The target was a DUF3145 domain-containing protein from Actinomycetes.

Target sequence: MTQGVLYVHSAPRALTPHIEWAASGVLSVPARIRWEDQPVGRGLQRAEMTWRGREDTGARLVSALRGMHEVRFEVTQESTAAVDGARWSCTPELGIHHAATDHAGNIVLTEDHVRGCMERAGDDPAALRRELGIALGSPWDEDLEIYRHAGEGVPMRWLHRVS

Starting nanobody, numbered sequentially along the chain: QVQLVESGGGSVQAGGSLRLSCAASGKTFRIFAMGWFRQAPGKEREGVAALIRSARSTYYADSVKGRFTVSLDNAKNTVYLQMNSLKPEDTALYYCAAKRGYSLKVFPEEYYNYWGQGTQVTVSA

Folding the sequences together gives this model.
Amino acid sequence: MTQGVLYVHSAPRALTPHIEWAASGVLSVPARIRWEDQPVGRGLQRAEMTWRGREDTGARLVSALRGMHEVRFEVTQESTAAVDGARWSCTPELGIHHAATDHAGNIVLTEDHVRGCMERAGDDPAALRRELGIALGSPWDEDLEIYRHAGEGVPMRWLHRVS
Amino acid sequence: QVQLVESGGGSVQAGGSLRLSCAASGKTFRIFAMGWFRQAPGKEREGVAALIRSARSTYYADSVKGRFTVSLDNAKNTVYLQMNSLKPEDTALYYCAAKRGYSLKVFPEEYYNYWGQGTQVTVSA
Repeated sequence: MTQGVLYVHSAPRALTPHIEWAASGVLSVPARIRWEDQPVGRGLQRAEMTWRGREDTGARLVSALRGMHEVRFEVTQESTAAVDGARWSCTPELGIHHAATDHAGNIVLTEDHVRGCMERAGDDPAALRRELGIALGSPWDEDLEIYRHAGEGVPMRWLHRVS
Repeated sequence: QVQLVESGGGSVQAGGSLRLSCAASGKTFRIFAMGWFRQAPGKEREGVAALIRSARSTYYADSVKGRFTVSLDNAKNTVYLQMNSLKPEDTALYYCAAKRGYSLKVFPEEYYNYWGQGTQVTVSA
């Protein structure tokens, strides 16, 4: 048994019952999702929901939601003694990023993943920095940031940041 | 990479209020959660309150629930701890801390990557 969070950063209002139905199917209990307006756009909703389940639950939630157009979501899963934690992020523009996490929830990269980044980057330090950023999920985090904080006092640096 | 500076500590009489501030600077983009910890003389440091920056979830130790409120001003990168109905047992050095990891376990201090220097709160009877 483990636990985690489903963050729906943005979904059209019409899709919220479908997200609830899909999550309920994965969890085998009615999902209690409290929706609120997503100020980034008209007709958009956001939510977060903690869940408890088996160690395949995070992956199953991602699989159930990945086919829903225009949904921006993130799933975290806590580690157990038997398995590492995990984090998934999905945006329509970038698709899915997935990484293992340690007990504190920090993203970890395998030796093979890091070696692959080095091979693709060759002798170019800027390319290596970009490859490692992708491996850590930075482009997804950058895309999702405005949805996380919409309607709050977001520092001007974030709104004008060039990545 | 992230610097945290606490302020707002001081001395008050029991029943009084204080508001602590924690200004964050540097690469704050990757901070997942912010927390307040305290250490009274002769005791281990303990978690007091925490919030998740990208969600509006807040967490409190039972000893302060209902009296303390943690909040975030994203525009100023500043976390506040509003402490009301203060008691002598709230006397401690209060630390602000920041966590990059995505675990919802917000009170293990070993999960926090950045720490302030602390601000003293003293509550007299």

All structures and binding outcomes here were computed, and none was checked by experiment.

## Candidate 1: S57M+Y111D

The binder's S57, in CDR2, only grazed target E48, while Y111 in CDR3 lay against the target's loop residues H103 and A104. The variant was predicted to bind less favorably than the baseline, which was still the starting design. M57 reached target V5, but D111 kept only A104. A short, charged side chain probably could not replace the ring against H103, though either swap may have contributed.

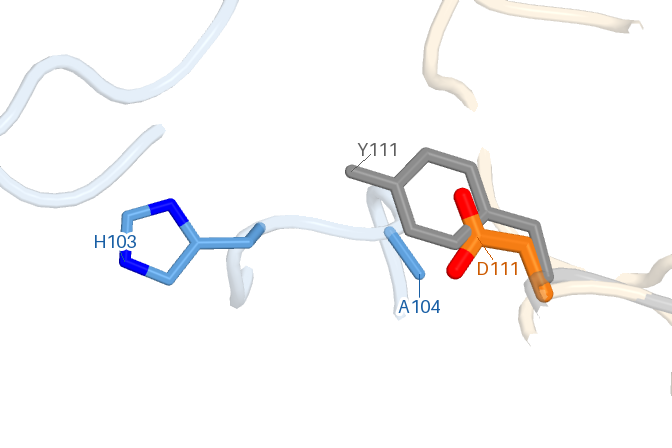
Y111D beside target H103 and A104, with the old side chain gray, the new one orange and target residues blue. Each close-up shows one of several predicted models, with close polar atoms joined by dashes; a bond that most other predictions lack is treated as absent in the text.

## Candidate 2: S103A

The binder's S103, in CDR3, hydrogen-bonded to target E78 and held target A104 through packing and a backbone hydrogen bond. The alanine version was a looser binder than the baseline in the prediction. It kept A104 but lost the E78 bond, and the pose shifted. The hydroxyl probably helped position the loop in this design.

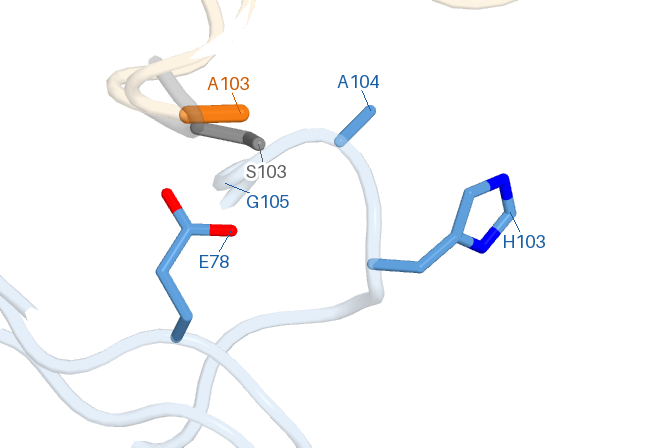
S103A with target E78, H103, A104 and G105.

## Candidate 3: F29Y+R30S+Y102F

In CDR1, F29 rested on the target's helical D141, E142 and E145, and R30 hydrogen-bonded to target S138. In CDR3, Y102 packed against target T76, R87, G105 and I107. The combination was predicted to lower affinity. Y29 lost D141, S30 found no lasting partner, and F102 stopped packing on G105 while keeping its backbone bond there. The cost could not be assigned to one swap.

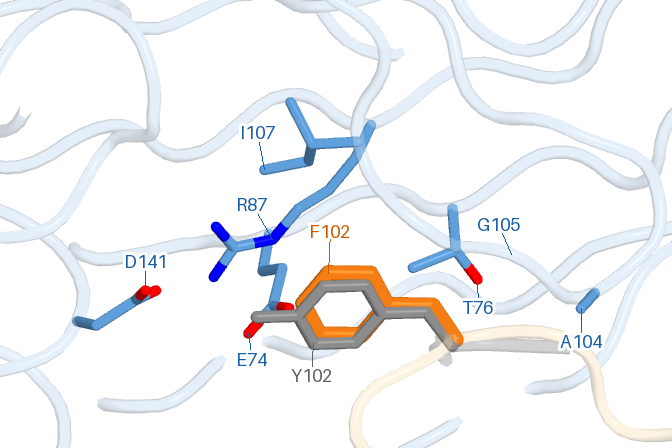
Y102F with target T76, R87, G105 and I107.

## Candidate 4: S57N

The binder's S57 had only its faint contact with target E48. With asparagine there, the modelled complex was about as favorable as the baseline, and the swap was not kept. N57 also just brushed E48, suggesting a peripheral position with room for either small polar residue.

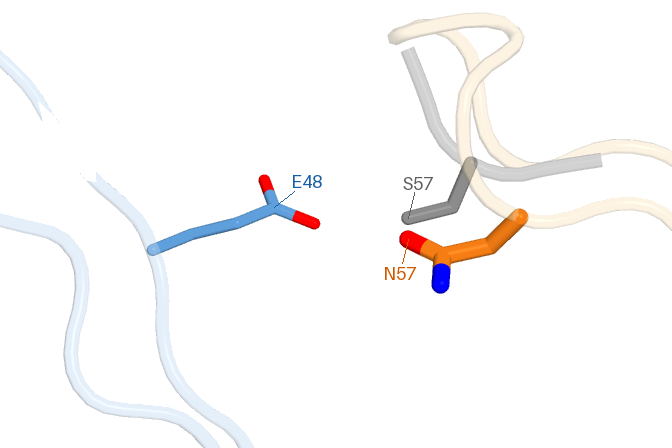
S57N beside target E48.

## Candidate 5: R30K+S103V+L104Y

The binder's R30 bonded to target S138, and S103 to target E78 and A104. Next along CDR3, L104 packed on target V5 and made a backbone hydrogen bond to E78. The resulting binder was predicted to be far looser than the baseline. It could not be placed reliably on the target. Enlarging neighboring CDR3 residues may have crowded the loop, but there were no trustworthy contacts to show it.

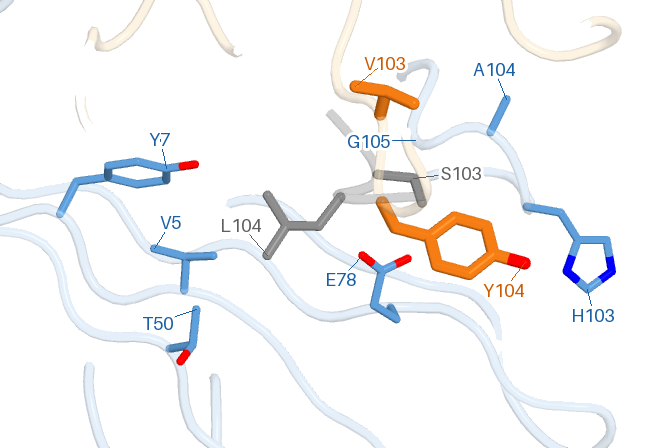
L104Y and S103V laid onto the earlier design's pose, near target V5, E78 and A104.

## Candidate 6: L51Y+Y102V

The binder's L51, in CDR2, made no lasting target contact. Y102 lay across the target's strand residues T76 and R87 and reached G105 and I107. This pair was predicted to enhance affinity and became the baseline.

V102 gave up I107 but kept the other packing and the backbone bond to G105. Y51 made no steady contact, and binder S54 moved from target R148 to Y7. A compact, branched side chain may have sat more easily at 102, although the swaps were not separated here.

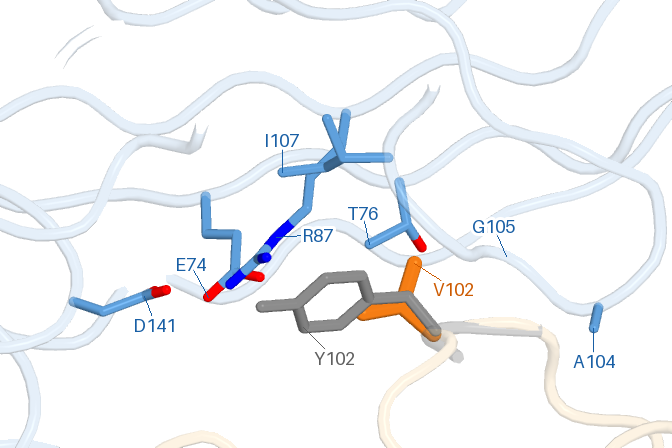
Y102V with target T76, R87, G105 and I107.

## Candidate 7: V102I+Y111F+N113D

All of these lay in CDR3, where V102 touched target T76, R87 and G105, Y111 covered target H103 and A104, and N113 grazed target N106. The variant's computed binding was much less favorable than the baseline's. I102 and F111 kept their predecessors' partners, D113 drifted from N106, and binder R56 stopped packing on target E152. Those modest changes did not explain so large a drop.

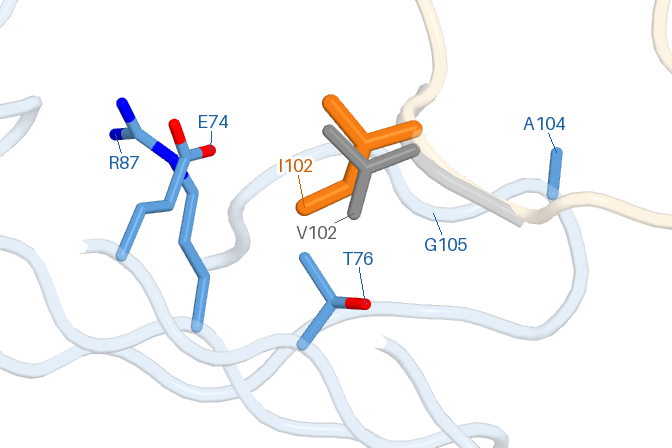
V102I with target T76, R87 and G105.

## Candidate 8: Y51N

The binder's Y51 had no steady partner on the target. Asparagine gave a binder predicted to be about as tight as the baseline, so tyrosine stayed. N51 made no lasting contact either. The ring seemed dispensable at this stage, which pointed indirectly to Y102V as the source of candidate 6's gain.

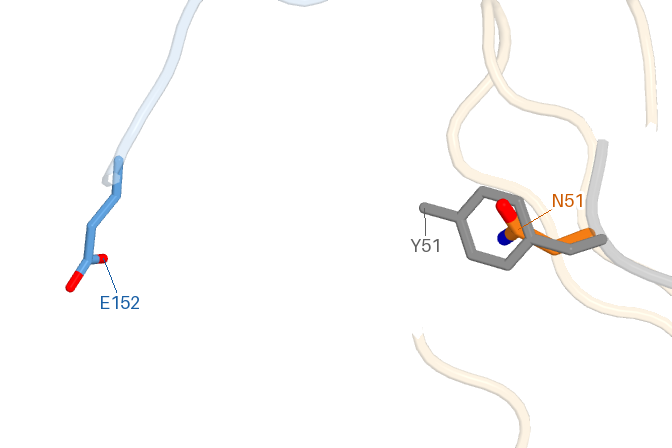
Y51N near target E152.

## Candidate 9: S103V

The binder's S103 sat against target A104, with its hydroxyl bonded to target E78. On its own, this swap was predicted to lower affinity sharply. No reliable pose emerged, so it could have been enough to account for candidate 5. Valine removes the hydroxyl as alanine does, but adds a branch beside the backbone, probably too much bulk where the chains approach so closely.

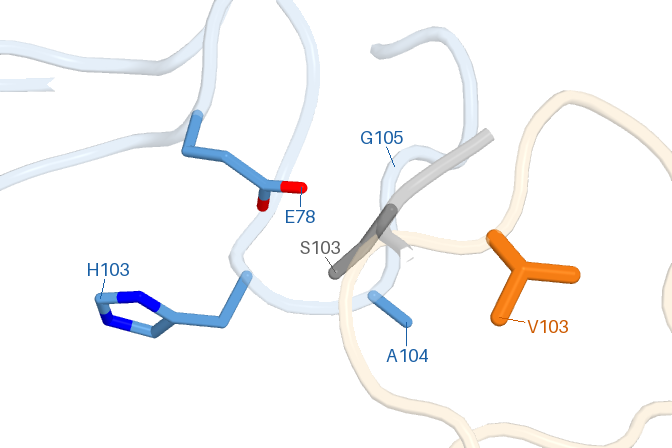
S103V laid onto the earlier design's pose, with target E78, H103, A104 and G105.

## Candidate 10: S54D+L104F

The binder's S54, in CDR2, touched target Y7, and L104 engaged target V5 and E78. The modelled variant bound far less favorably than the baseline. D54 formed a salt bridge with target R148 but also came close to the like charge of target E74. F104 kept leucine's contacts, yet binder S103 lost its backbone bond to target A104. Charge repulsion, a displaced CDR3, or both could have been responsible.

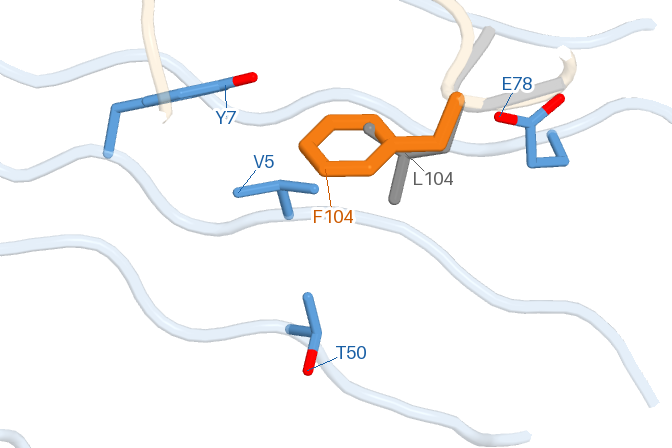
L104F with target V5, Y7, T50 and E78.

## Candidate 11: Y111L

The binder's Y111 spread its ring over target H103 and A104. Leucine produced a much looser binder than the baseline in the prediction. L111 reached only A104. Elsewhere, binder K99 lost its bond to the A104 backbone, and binder R56 its salt bridge to target E152. Tyrosine's shape and reach probably helped seat the whole nanobody, which hydrophobicity alone could not do.

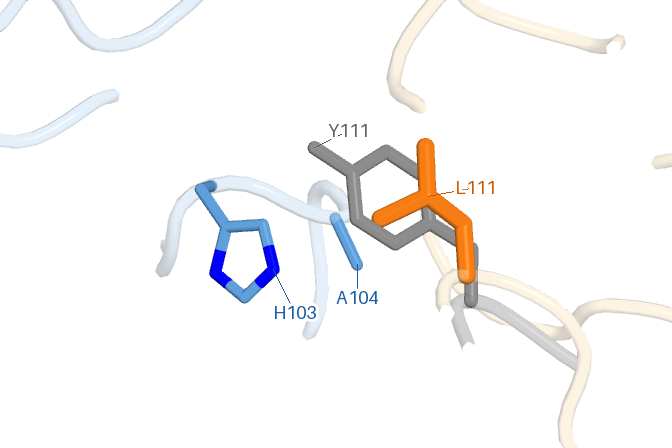
Y111L beside target H103 and A104.

## Candidate 12: F32Y+Y111I+N113A

The binder's F32, in CDR1, brushed target Y7, Y111 lay on target H103 and A104, and N113 grazed target N106. Together the swaps were predicted to reduce affinity heavily. Y32 gained a hydrogen bond to Y7, but I111 lost H103, A113 had no steady partner, and binder S103 lost its backbone bond to A104. Given the leucine result, removing the ring at 111 was the likeliest cause.

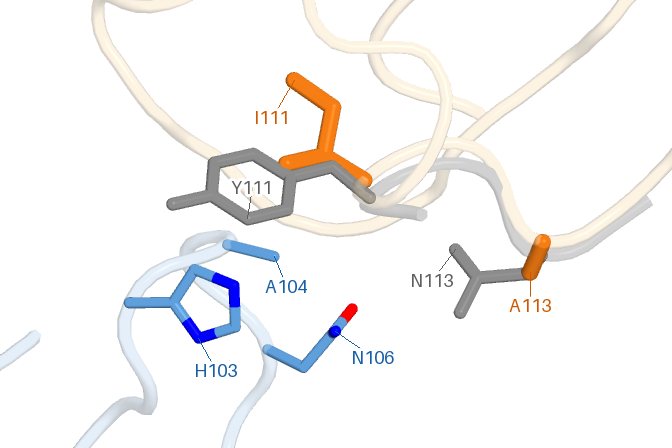
Y111I and N113A with target H103, A104 and N106.

## Candidate 13: F29Y+F32G+S54D

The binder's F29 lay on target E142 and E145, while F32 lightly touched target Y7 and S54 packed against it. This variant was predicted to bind far less favorably than the baseline. Its position on the target was unresolved. Glycine may have loosened CDR1, and aspartate may again have met the target's E74, but neither idea could be checked.

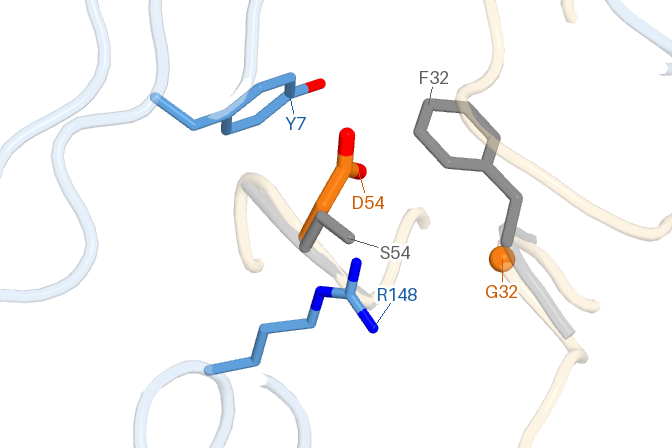
S54D and F32G laid onto the earlier design's pose, with target Y7 and R148.

## Candidate 14: S54W

The binder's small S54 touched only target Y7. Tryptophan gave a tighter predicted binder than the baseline and was carried forward.

W54 kept Y7 and extended to the target's strand residues E74 and R87 and its helical R148. Framework N74 of the binder gained a bond to the backbone of target H149, although binder R56 lost target E152. The broad indole probably filled space that serine had left open. Being uncharged, it could lie against acidic and basic side chains alike without the conflict that aspartate faced.

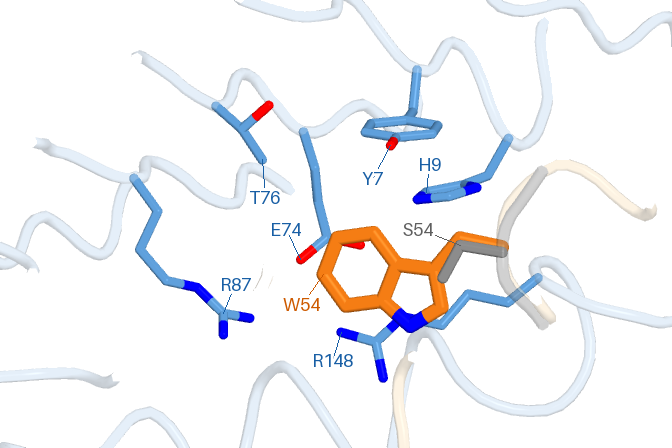
S54W with target Y7, E74, R87 and R148.

## Candidate 15: F29M+L104P+Y111F

The binder's F29 now rested on target D141, L104 engaged target V5 and E78, and Y111 covered target H103 and A104. The set was predicted to be strongly affinity-lowering. No dependable pose was found. Proline restricts the backbone and lacks an amide hydrogen, so it may have disrupted the bond to E78, but the other swaps could also have mattered.

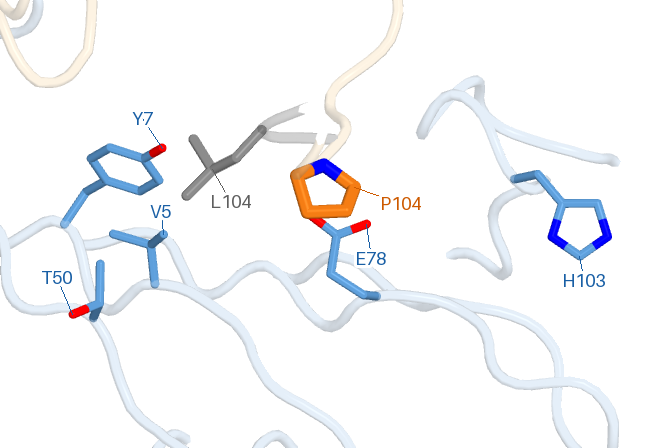
L104P laid onto the earlier design's pose, near target V5, Y7 and E78.

## Candidate 16: F29Y+R30S+P108E

The binder's F29 packed on target D141, R30 formed a salt bridge with that same aspartate, and P108 in CDR3 had no steady partner. The modelled variant bound more favorably than the baseline and replaced it.

Y29 spread over target D141, E142 and E145, and its backbone bonded to target R148. S30 only grazed D141, and E108 made no lasting contact. Binder A55 gained target Y7, while CDR3 gave up some contacts, including the bond from S103 to target E78. CDR1 may have settled better against the helix. However, the same CDR1 swaps had been part of candidate 3, so any benefit depended on context, and P108E might have acted through loop shape.

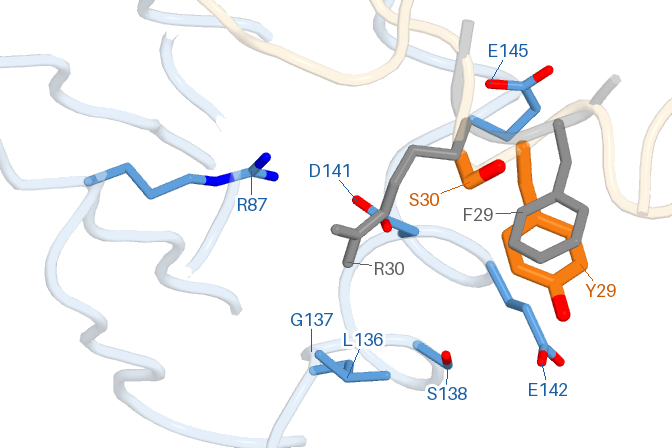
F29Y and R30S with target S138, D141, E142 and E145.

## Candidate 17: Y29F+R53K

The binder's Y29 lay along the target helix, and R53 in CDR2 made a salt bridge to target E145 and a hydrogen bond to target H149. The resulting binder was predicted to be about as tight as the baseline, which was retained. F29 reproduced tyrosine's contacts, while K53 kept the salt bridge and packed on H149. A ring at 29 and a positive charge at 53 appeared sufficient.

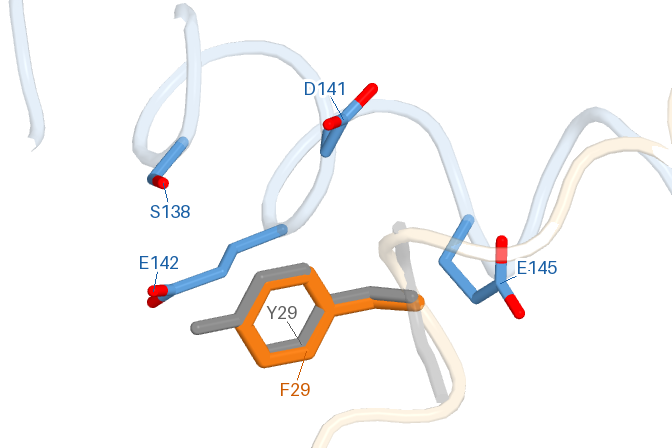
Y29F with target S138, D141, E142 and E145.

## Candidate 18: Y51L+A55P

By now the binder's Y51 hydrogen-bonded to target E152, and A55 in CDR2 packed on target Y7 and E48. The pair was predicted to lower affinity greatly and was not kept. L51 lost the E152 bond. P55 kept alanine's partners, but neighboring W54 slipped off target E74 and R87. Proline may have bent the loop and displaced the indole, though the lost hydroxyl at 51 could have shared the blame.

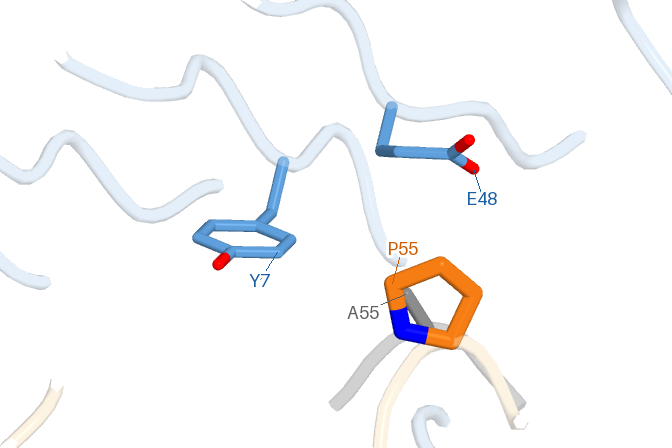
A55P with target Y7 and E48.

## The final design and what the target favored

Candidate 16 was the best overall, carrying F29Y+R30S+L51Y+S54W+Y102V+P108E. It had a confidently modelled interface and far better predicted binding than the start.

Final sequence: QVQLVESGGGSVQAGGSLRLSCAASGKTYSIFAMGWFRQAPGKEREGVAAYIRWARSTYYADSVKGRFTVSLDNAKNTVYLQMNSLKPEDTALYYCAAKRGVSLKVFEEEYYNYWGQGTQVTVSA

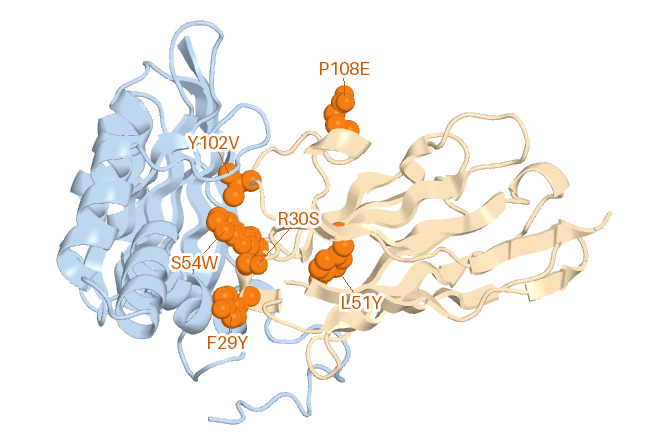
The final complex, with the target pale blue, the binder pale orange and side chains that differ from the start as orange spheres.

The predictions favored a large, neutral aromatic at binder position 54, bridging target Y7, E74, R87 and R148, with alanine beside it at 55. Along the target's acidic helix, they favored a ring at binder 29 and a positive residue at 53 facing E145. Binder Y51, R56 and framework N74 gathered around target E152, with R56 also pairing with target E36.

In CDR3, the preferred arrangement had backbone bonds from binder 101–103 to the target's A104–N106 loop, a compact valine at 102, serine at 103, and tyrosine at 111 against target H103 and A104.

The clearest predicted liabilities were valine at binder 103 and an aliphatic residue at 111, with alanine at 103 a milder one. Aspartate at 54, proline at 55 or 104, and aromatics at 104 also looked best avoided, although they were only tried alongside other swaps.